Biochemist: The target is a LytTR family transcriptional regulator from Emticicia: METKIRKPHRTHTKLLFKASENIVRLEANINYTTFILNGGKQKVMSYTLKMYDTILPHSFIRVNRSCIVNVNFIANLNFDHKTVVLKDGTEILISRRRLEAVRQNTLAVA

The starting design is a nanobody: QVQLVESGGGLVQAGGSLRLSCAASGSNVKYAIMGWYRQAPGKQRELVAAIDFGGDTDYADSVKGRFTLSRDNAKNTVYLQMNSLKPEDTAVYYCNVYIRDEYWGQGTQVTVSS

A model of the two together, with the target as the first chain:
């Protein structure tokens, strides 16, 4: 029985140039990054979360070591519980060291 | 801030070749995704080719096999080699740089006569 090995995607241009507003969040995957798209589709992409934190628009905010969120998909922020709730119901913890940065970078979120 | 300098457009006969260049300067440009879009009269601007910071390229189907995008990382410059040009390639070609924000060149006219 042959085992399929899924390689990460390396072609960023369609995702970042044409579809960045469809990106809900990014999750770290060891040395790779999983992009979770609106509607639930996922793409494993070839660079680390830190690299994408450098190149993505300012609407993408790093909330912990393993996650970047698109502010346009935030449903609720609870700084007392250090929680981001996304429009799809996903709950994500904000790391303590990132609380103030997340607060500052989400002030314009309606 | 990112600034772009485009060159290389012009008039060419069908079947001919042109090479466009776009040099980027500014913050973090070595991590940018760089490419070219084009817009013909009465049409929407469309992606022609793009290259990411790792050197991977993406091409519109209409130009695959005829156009080659390359990147000189030392100069932060991309080159679009356009071969086997057709009249339908006639358009204004815009350099596009994406690093946090999107930056556009002023455009360079490419005209392919039959």
């Amino acid at each position: 029985m042959e085992t399929k090995i899924r390689k990460p995607h390396r072609t960023h241009t369609k995702l970042l140039f044409k579809a960045s507003e469809n990106i809900v969040r990014l999750e770290a995957n060891i040395n790779y990054t999983t992009f979770i798209l609106n509607g639930g589709k996922q793409k494993v992409m070839s660079y680390t979360l830190k690299m994408y934190d450098t190149i993505l628009p300012h609407s993408f905010i790093r909330v912990n070591r393993s996650c970047i969120v698109n502010v346009n998909f935030i449903a609720n922020l609870n700084f007392d519980h250090k929680t981001v709730v996304l429009k799809d119901g996903t709950e994500i913890l904000i790391s303590r060291r990132r609380l103030e940065a997340v607060r500052q970078n989400t002030l314009a979120v309606a | 801030q990112v600034q772009l300098v485009e060159s290389g457009g012009g008039l060419v006969q069908a079947g001919g070749s042109l090479r466009l260049s776009c040099a980027a300067s500014g913050s973090n440009v070595k991590y940018a995704i760089m490419g070219w879009y084009r817009q013909a009269p009465g049409k929407q601007r469309e992606l022609v080719a793009a290259i990411d910071f790792g050197g991977d390229t993406d091409y519109a189907d209409s130009v695959k096999g005829r156009f080659t995008l390359s990147r000189d990382n030392a100069k932060n410059t991309v080159y679009l080699q356009m071969n086997s040009l057709k009249p339908e390639d006639t358009a204004v070609y815009y350099c596009n740089v994406y690093i946090r924000d999107e930056y556009w060149g002023q455009g360079t006219q490419v005209t392919v006569s039959s």

How does it sit?

Structural biologist: Against a largely helical surface. Numbering each chain sequentially, the binder's CDR2 meets target Arg10, His12, Thr13, Lys14 and Tyr47, while CDR3 lies along target residues 53 to 58. CDR1 touches target Leu16, Met51 and Ile55, and framework Tyr37 meets target Phe17. All structures and outcomes here are model predictions, unverified by measurement.

Biochemist: Should I expect p.Phe53Ile/p.Asp58Trp/p.Tyr98Val to boost binding?

Structural biologist: No, expect a decline. In the binder, CDR2's Phe53 packs against target Tyr47, Met51 and Ile55, Asp58 hydrogen-bonds to target Thr13, and CDR3's Tyr98 contacts target Leu16 and Pro57. Smaller replacements for the rings may leave gaps, but this candidate has no reliable pose to check.

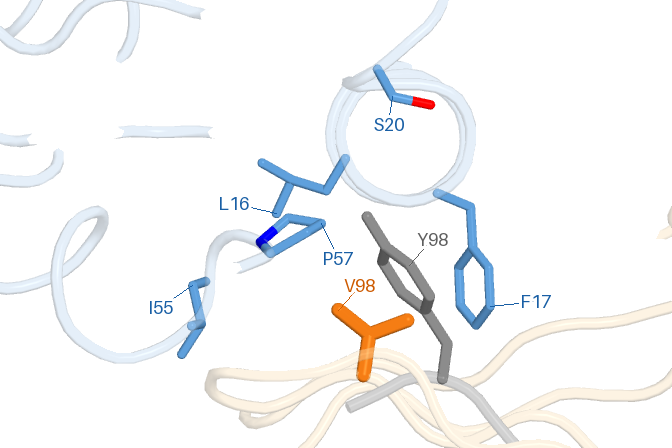
Binder p.Tyr98Val near target Leu16, Phe17 and Pro57, with the old side chain gray, the new one orange and target residues blue. Each close-up shows one of several predicted models, with close polar atoms joined by dashes; the text follows the consensus of the predictions, so the two can differ.

Biochemist: How's binding affected by p.Ala50Trp/p.Gly54Lys?

Structural biologist: Negatively, the model predicts. In CDR2, Ala50 sits against target Thr13, and Gly54 grazes target Arg10 and Tyr47. Tryptophan may be too bulky for alanine's space, though the candidate cannot be placed confidently.

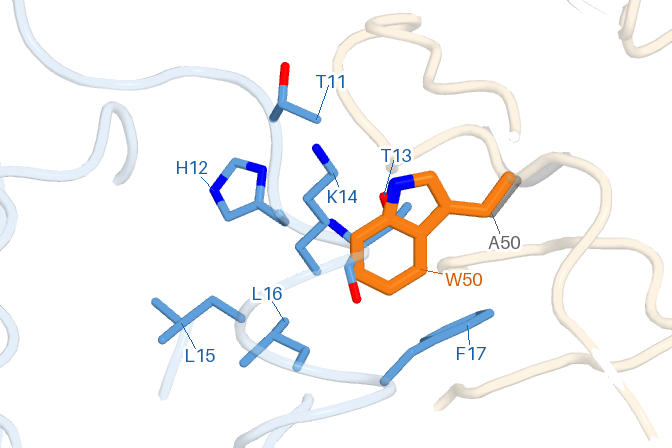
Binder p.Ala50Trp, overlaid on the parent's pose, near target Thr13 and Phe17.

Biochemist: How does p.Ile33Pro/p.Asp52Gly stack up against the parent sequence?

Structural biologist: Behind it in predicted binding, with no dependable pose. CDR1's Ile33 packs against target His12 and Leu16, and CDR2's Asp52 hydrogen-bonds to that histidine. Glycine has no side chain to make the bond, and proline could distort the loop.

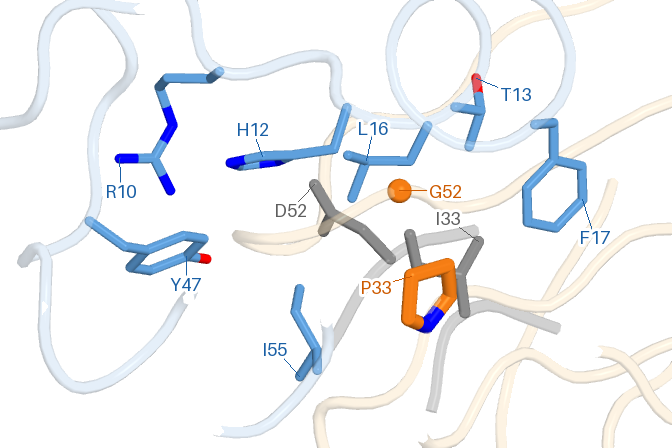
Binder p.Ile33Pro/p.Asp52Gly, overlaid on the parent's pose, near target His12 and Leu16.

Biochemist: With p.Asp52Ser/p.Tyr98Asn, is binding tightened or loosened?

Structural biologist: Loosened, by the look of the prediction. The placement is uncertain, but serine may fall short of target His12, and polar asparagine is probably a poor substitute for a ring against target Leu16 and Pro57.

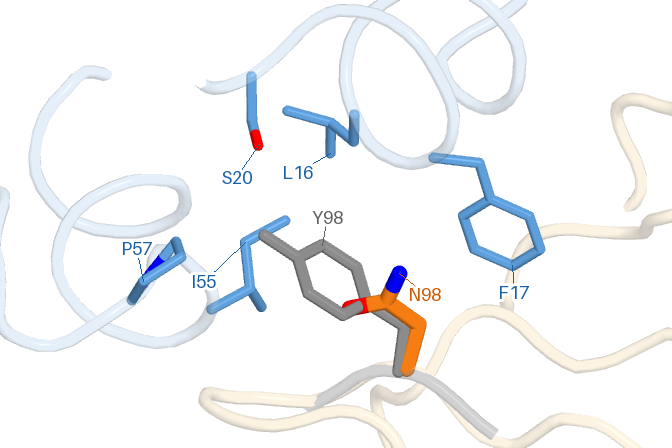
Binder p.Tyr98Asn, overlaid on the parent's pose, near target Leu16 and Pro57.

Biochemist: Is binding enhanced by p.Gly54Lys/p.Asp56Asn/p.Arg100Trp?

Structural biologist: No, it is predicted to be diminished, and no clear pose emerges. CDR3's Arg100 hydrogen-bonds to the backbone of target Asp53 and Leu56, an arrangement tryptophan is unlikely to reproduce. In CDR2, the mutations also remove a negative charge beside target Arg10 and add a positive one nearby.

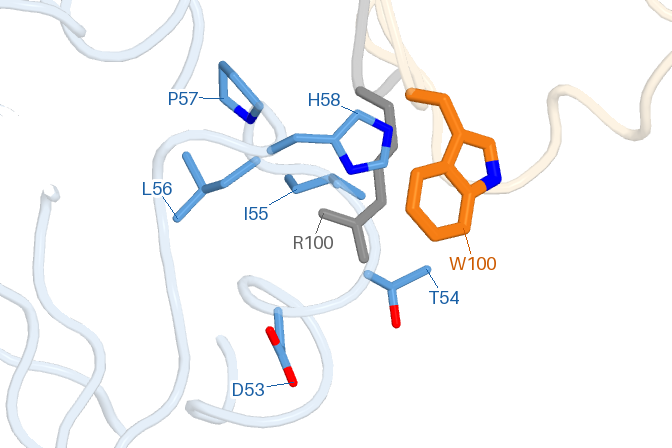
Binder p.Arg100Trp, overlaid on the parent's pose, near target Asp53, Leu56 and His58.

Biochemist: How does p.Tyr31Ile/p.Asn96Phe change affinity?

Structural biologist: The model says it probably raises it. In CDR1, Ile31 keeps tyrosine's contact with target Met51 and trades target Ile55 for Thr54. In CDR3, Phe96 packs against target Phe17, which asparagine only brushed. Covering that nonpolar ring plausibly helps, though either mutation could be responsible. This becomes the parent sequence.

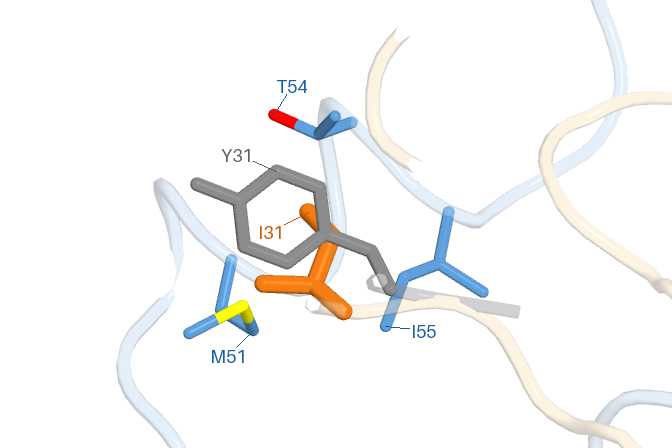
Binder p.Tyr31Ile near target Met51, Thr54 and Ile55.

Biochemist: Is p.Asp52Asn/p.Gly54Asp/p.Tyr98Leu likely to give a boost?

Structural biologist: No, expect a steep decline. In this parent, Asp52 hydrogen-bonds to target His12 and Tyr47, and Tyr98 bonds to the backbone of target Leu16. Asparagine lacks aspartate's charge, leucine has no hydroxyl, and Asp54 adds a charge near target Tyr47. Without a trustworthy pose, the cause stays open.

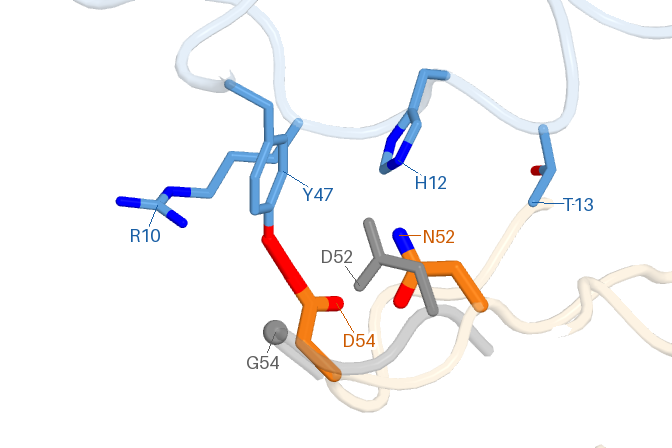
Binder p.Asp52Asn/p.Gly54Asp near target His12 and Tyr47.

Biochemist: What does p.Ile33Leu/p.Tyr98Lys do to binding?

Structural biologist: It affects it negatively in the model. The parent's Ile33 rests on target Thr13 and Leu16, and its Tyr98 covers target Leu16, Phe17 and Pro57. Both side chains change shape and one gains a charge, but the pose is too uncertain to explain the loss.

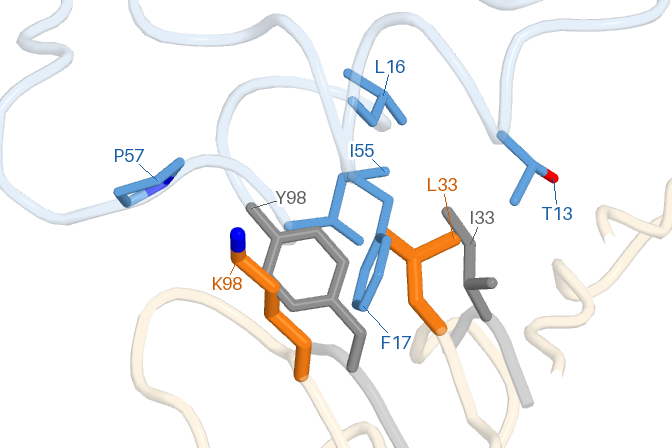
Binder p.Ile33Leu/p.Tyr98Lys near target Thr13, Leu16 and Phe17.

Biochemist: Where does p.Gly54Arg/p.Phe96Val stand against the parent sequence?

Structural biologist: Ahead of it in predicted binding. Where glycine hardly reached target Tyr47, Arg54 packs against it and hydrogen-bonds to the backbone of target Ser46. Val96 still touches target Phe17. Binder Ile33 and Ala50 now reach that ring too, and framework Leu47 meets target Lys18, although binder Ile31 loses target Met51. Perhaps the smaller valine lets its neighbours close in. Both mutations carry forward.

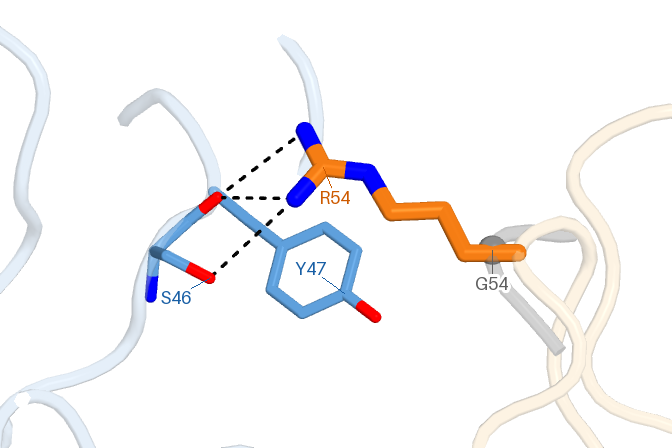
Binder p.Gly54Arg near target Ser46 and Tyr47.

Biochemist: Does p.Phe53Tyr/p.Arg100Leu tighten or loosen binding?

Structural biologist: It loosens it greatly, going by the prediction, and leaves no credible pose. Leucine's side chain cannot replace Arg100's hydrogen bonds to the backbone of target Asp53, Thr54 and Leu56. The added hydroxyl at binder position 53, beside target Tyr47, might also contribute.

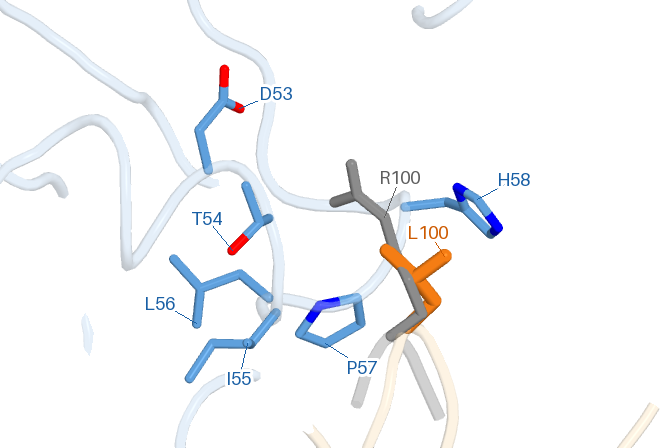
Binder p.Arg100Leu near target Asp53, Thr54 and Leu56.

Biochemist: Does p.Ile33Leu/p.Phe53Met/p.Tyr98Lys enhance binding?

Structural biologist: Yes, the model has it enhanced. Leu33 keeps isoleucine's contacts with target Thr13, Leu16 and Phe17. Flexible Met53 retains target Tyr47 and adds Met51. Lys98 gives up target Leu16 and Pro57 but still lies against Phe17 and hydrogen-bonds to its backbone. Elsewhere, binder Asp56 swaps a bond to target Tyr47 for a backbone bond with Thr13, binder Asp101 bonds to target His58, and binder Ala50 and Arg100 each shed a contact.

The same mutations at 33 and 98 fared worse earlier, so their value seems to depend on Met53, the updated parent, or both. This candidate is the new parent sequence.

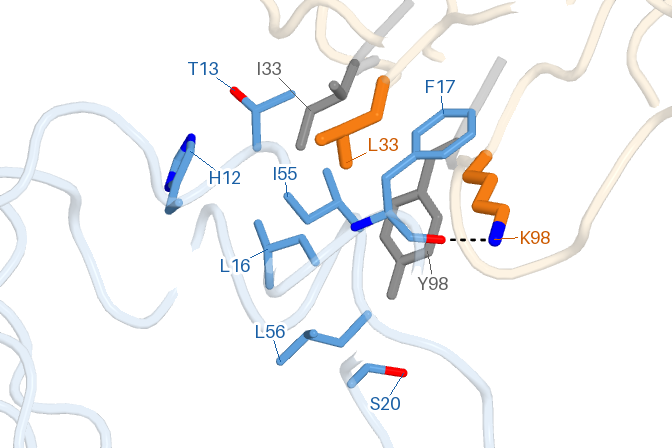
Binder p.Ile33Leu/p.Tyr98Lys near target Thr13, Leu16 and Phe17.

Biochemist: What happens to affinity with p.Arg54Gly/p.Glu102Asp?

Structural biologist: Predicted affinity is about unchanged. Glycine forfeits the bond to target Ser46 and most contact with target Tyr47, and binder Asp52 loses its bond to that tyrosine. CDR3 position 102 makes no lasting contact either way. Arg54 therefore looks dispensable here, hinting that Val96 mattered more in their joint gain. The parent sequence stays.

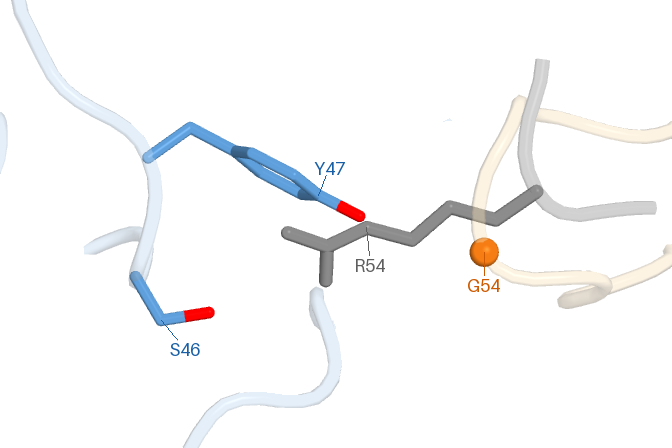
Binder p.Arg54Gly near target Ser46 and Tyr47.

Biochemist: Should I expect a boost from p.Ile31Asp/p.Asp52Ser/p.Asp58Gly?

Structural biologist: No, expect a large decline, with no settled pose. A charge replaces Ile31 against target Thr54 and Ile55, serine may miss Asp52's partners, target His12 and Tyr47, and glycine removes the acidic side chain beside target Lys14. Any of these could be costly.

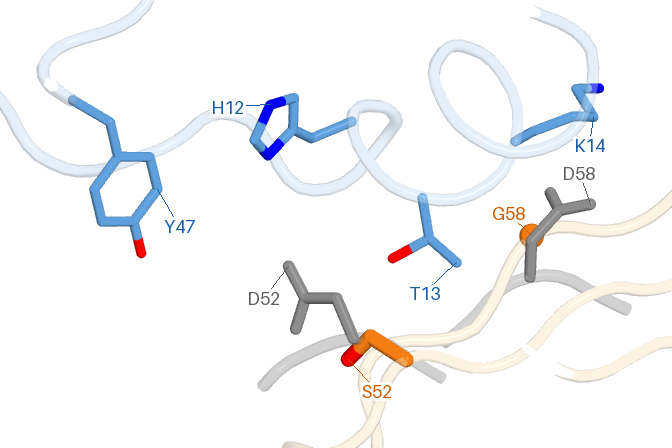
Binder p.Asp52Ser/p.Asp58Gly near target His12, Lys14 and Tyr47.

Biochemist: How's binding affected by p.Met34Arg/p.Val96Asn/p.Lys98Leu?

Structural biologist: Very negatively in the model, which cannot place it convincingly. Asparagine makes position 96 polar again beside target Phe17, and leucine lacks lysine's amine for bonding to that residue's backbone. CDR1's Met34 scarcely contacts Phe17, but this position usually points into the nanobody core, where arginine could disturb the fold.

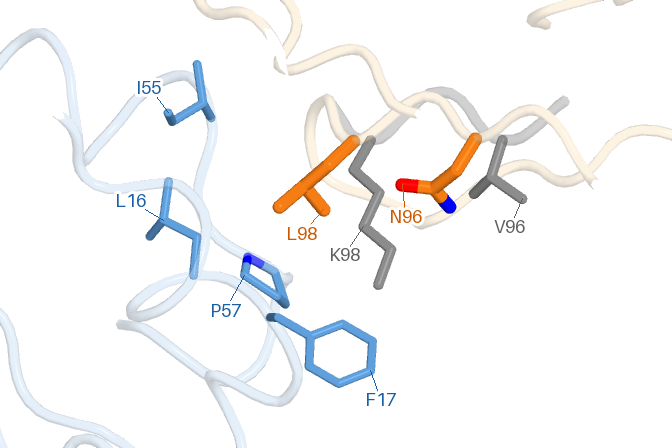
Binder p.Val96Asn/p.Lys98Leu near target Leu16 and Phe17.

Biochemist: How does p.Leu33Val/p.Asp56Ser/p.Arg100Lys compare with the parent sequence?

Structural biologist: It falls behind in predicted binding. The shorter Val33 keeps target Leu16 and Phe17 but loses Thr13. Ser56 retains the backbone bond with target Thr13 but loses aspartate's salt bridge to target Arg10. Lys100 preserves arginine's hydrogen bonds and adds packing against target Thr54 and Pro57, so the other mutations are the likelier causes.

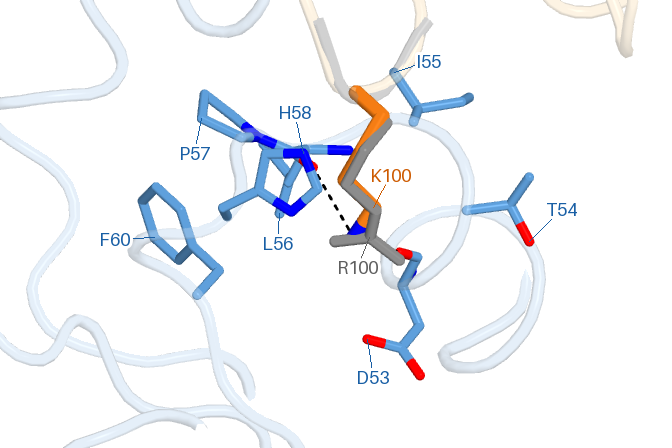
Binder p.Arg100Lys near target Asp53, Leu56 and Pro57.

Biochemist: With p.Gly35Leu/p.Asp52Tyr, is binding tighter or looser?

Structural biologist: Much looser, by the look of the model, and the pose is unresolved. CDR1's Gly35 just skims target Phe17 and may leave no room for leucine. Tyrosine probably cannot fit where compact Asp52 bonds to target His12 and Tyr47.

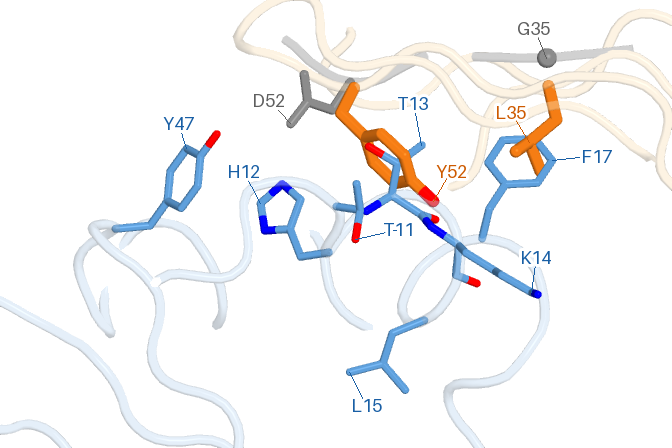
Binder p.Gly35Leu/p.Asp52Tyr, overlaid on the parent's pose, near target His12, Phe17 and Tyr47.

Biochemist: Is binding enhanced by p.Arg54Asp/p.Val96Asn/p.Lys98Phe?

Structural biologist: No, it is predicted to be sharply diminished. Asp54 trades the bond to target Ser46 for one to Tyr47, and binder Ile31 shifts from target Ile55 to Met51. Phe98 touches target Phe17 and Pro57 but loses lysine's backbone bond. Asn96 hardly meets target Phe17, and framework Tyr37 and Leu47 lose it altogether. Unravelled packing around that ring is a plausible cause.

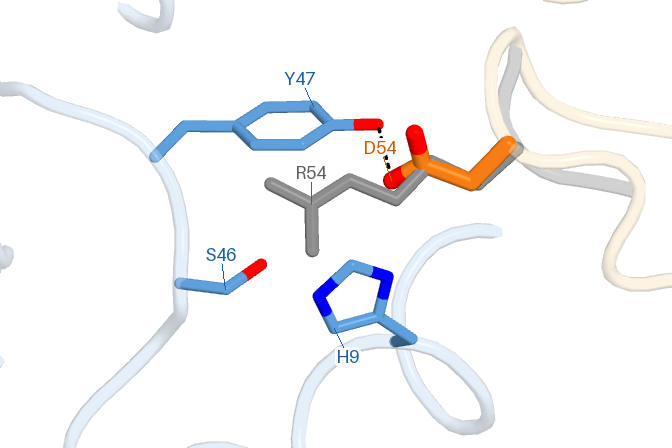
Binder p.Arg54Asp near target Ser46 and Tyr47.

Biochemist: Which design comes out best overall?

Structural biologist: The one carrying p.Tyr31Ile/p.Ile33Leu/p.Phe53Met/p.Gly54Arg/p.Asn96Val/p.Tyr98Lys. Its predicted binding is far better than the starting design's, with moderate confidence in the interface.

Its sequence is: QVQLVESGGGLVQAGGSLRLSCAASGSNVKIALMGWYRQAPGKQRELVAAIDMRGDTDYADSVKGRFTLSRDNAKNTVYLQMNSLKPEDTAVYYCVVKIRDEYWGQGTQVTVSS

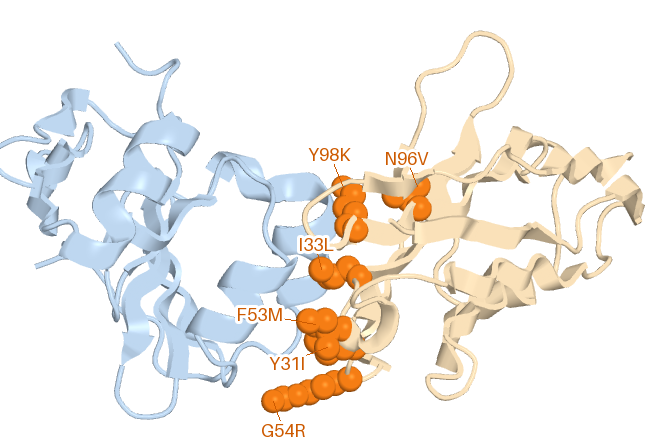
The final complex, with the target pale blue, the binder pale orange and side chains that differ from the start as orange spheres.

Biochemist: So what does this target want from a binder?

Structural biologist: The predictions favor snug, mostly nonpolar packing around target Phe17, supplied by binder Leu33, Tyr37, Leu47, Ala50 and Val96. Binder Lys98 adds a backbone bond there, though it suits only some sequence contexts. Binder Ile31, Met53 and Ile99 give nonpolar cover to target Tyr47, Met51, Thr54 and Ile55.

Around that, they favor binder Asp52 for target His12 and Tyr47, acidic residues at binder 56 and 58 beside target Arg10 and Lys14, and a long hydrogen-bond donor, preferably arginine, at binder 100 for the target backbone at Asp53 and Leu56. Binder positions 54 and 102 look less demanding.

They argue against replacing binder Asp52, adding bulk at 35 or 50, returning to asparagine at 96, or putting a hydrophobic residue at 100. Since mutations always come in groups here, each single-position preference remains an inference.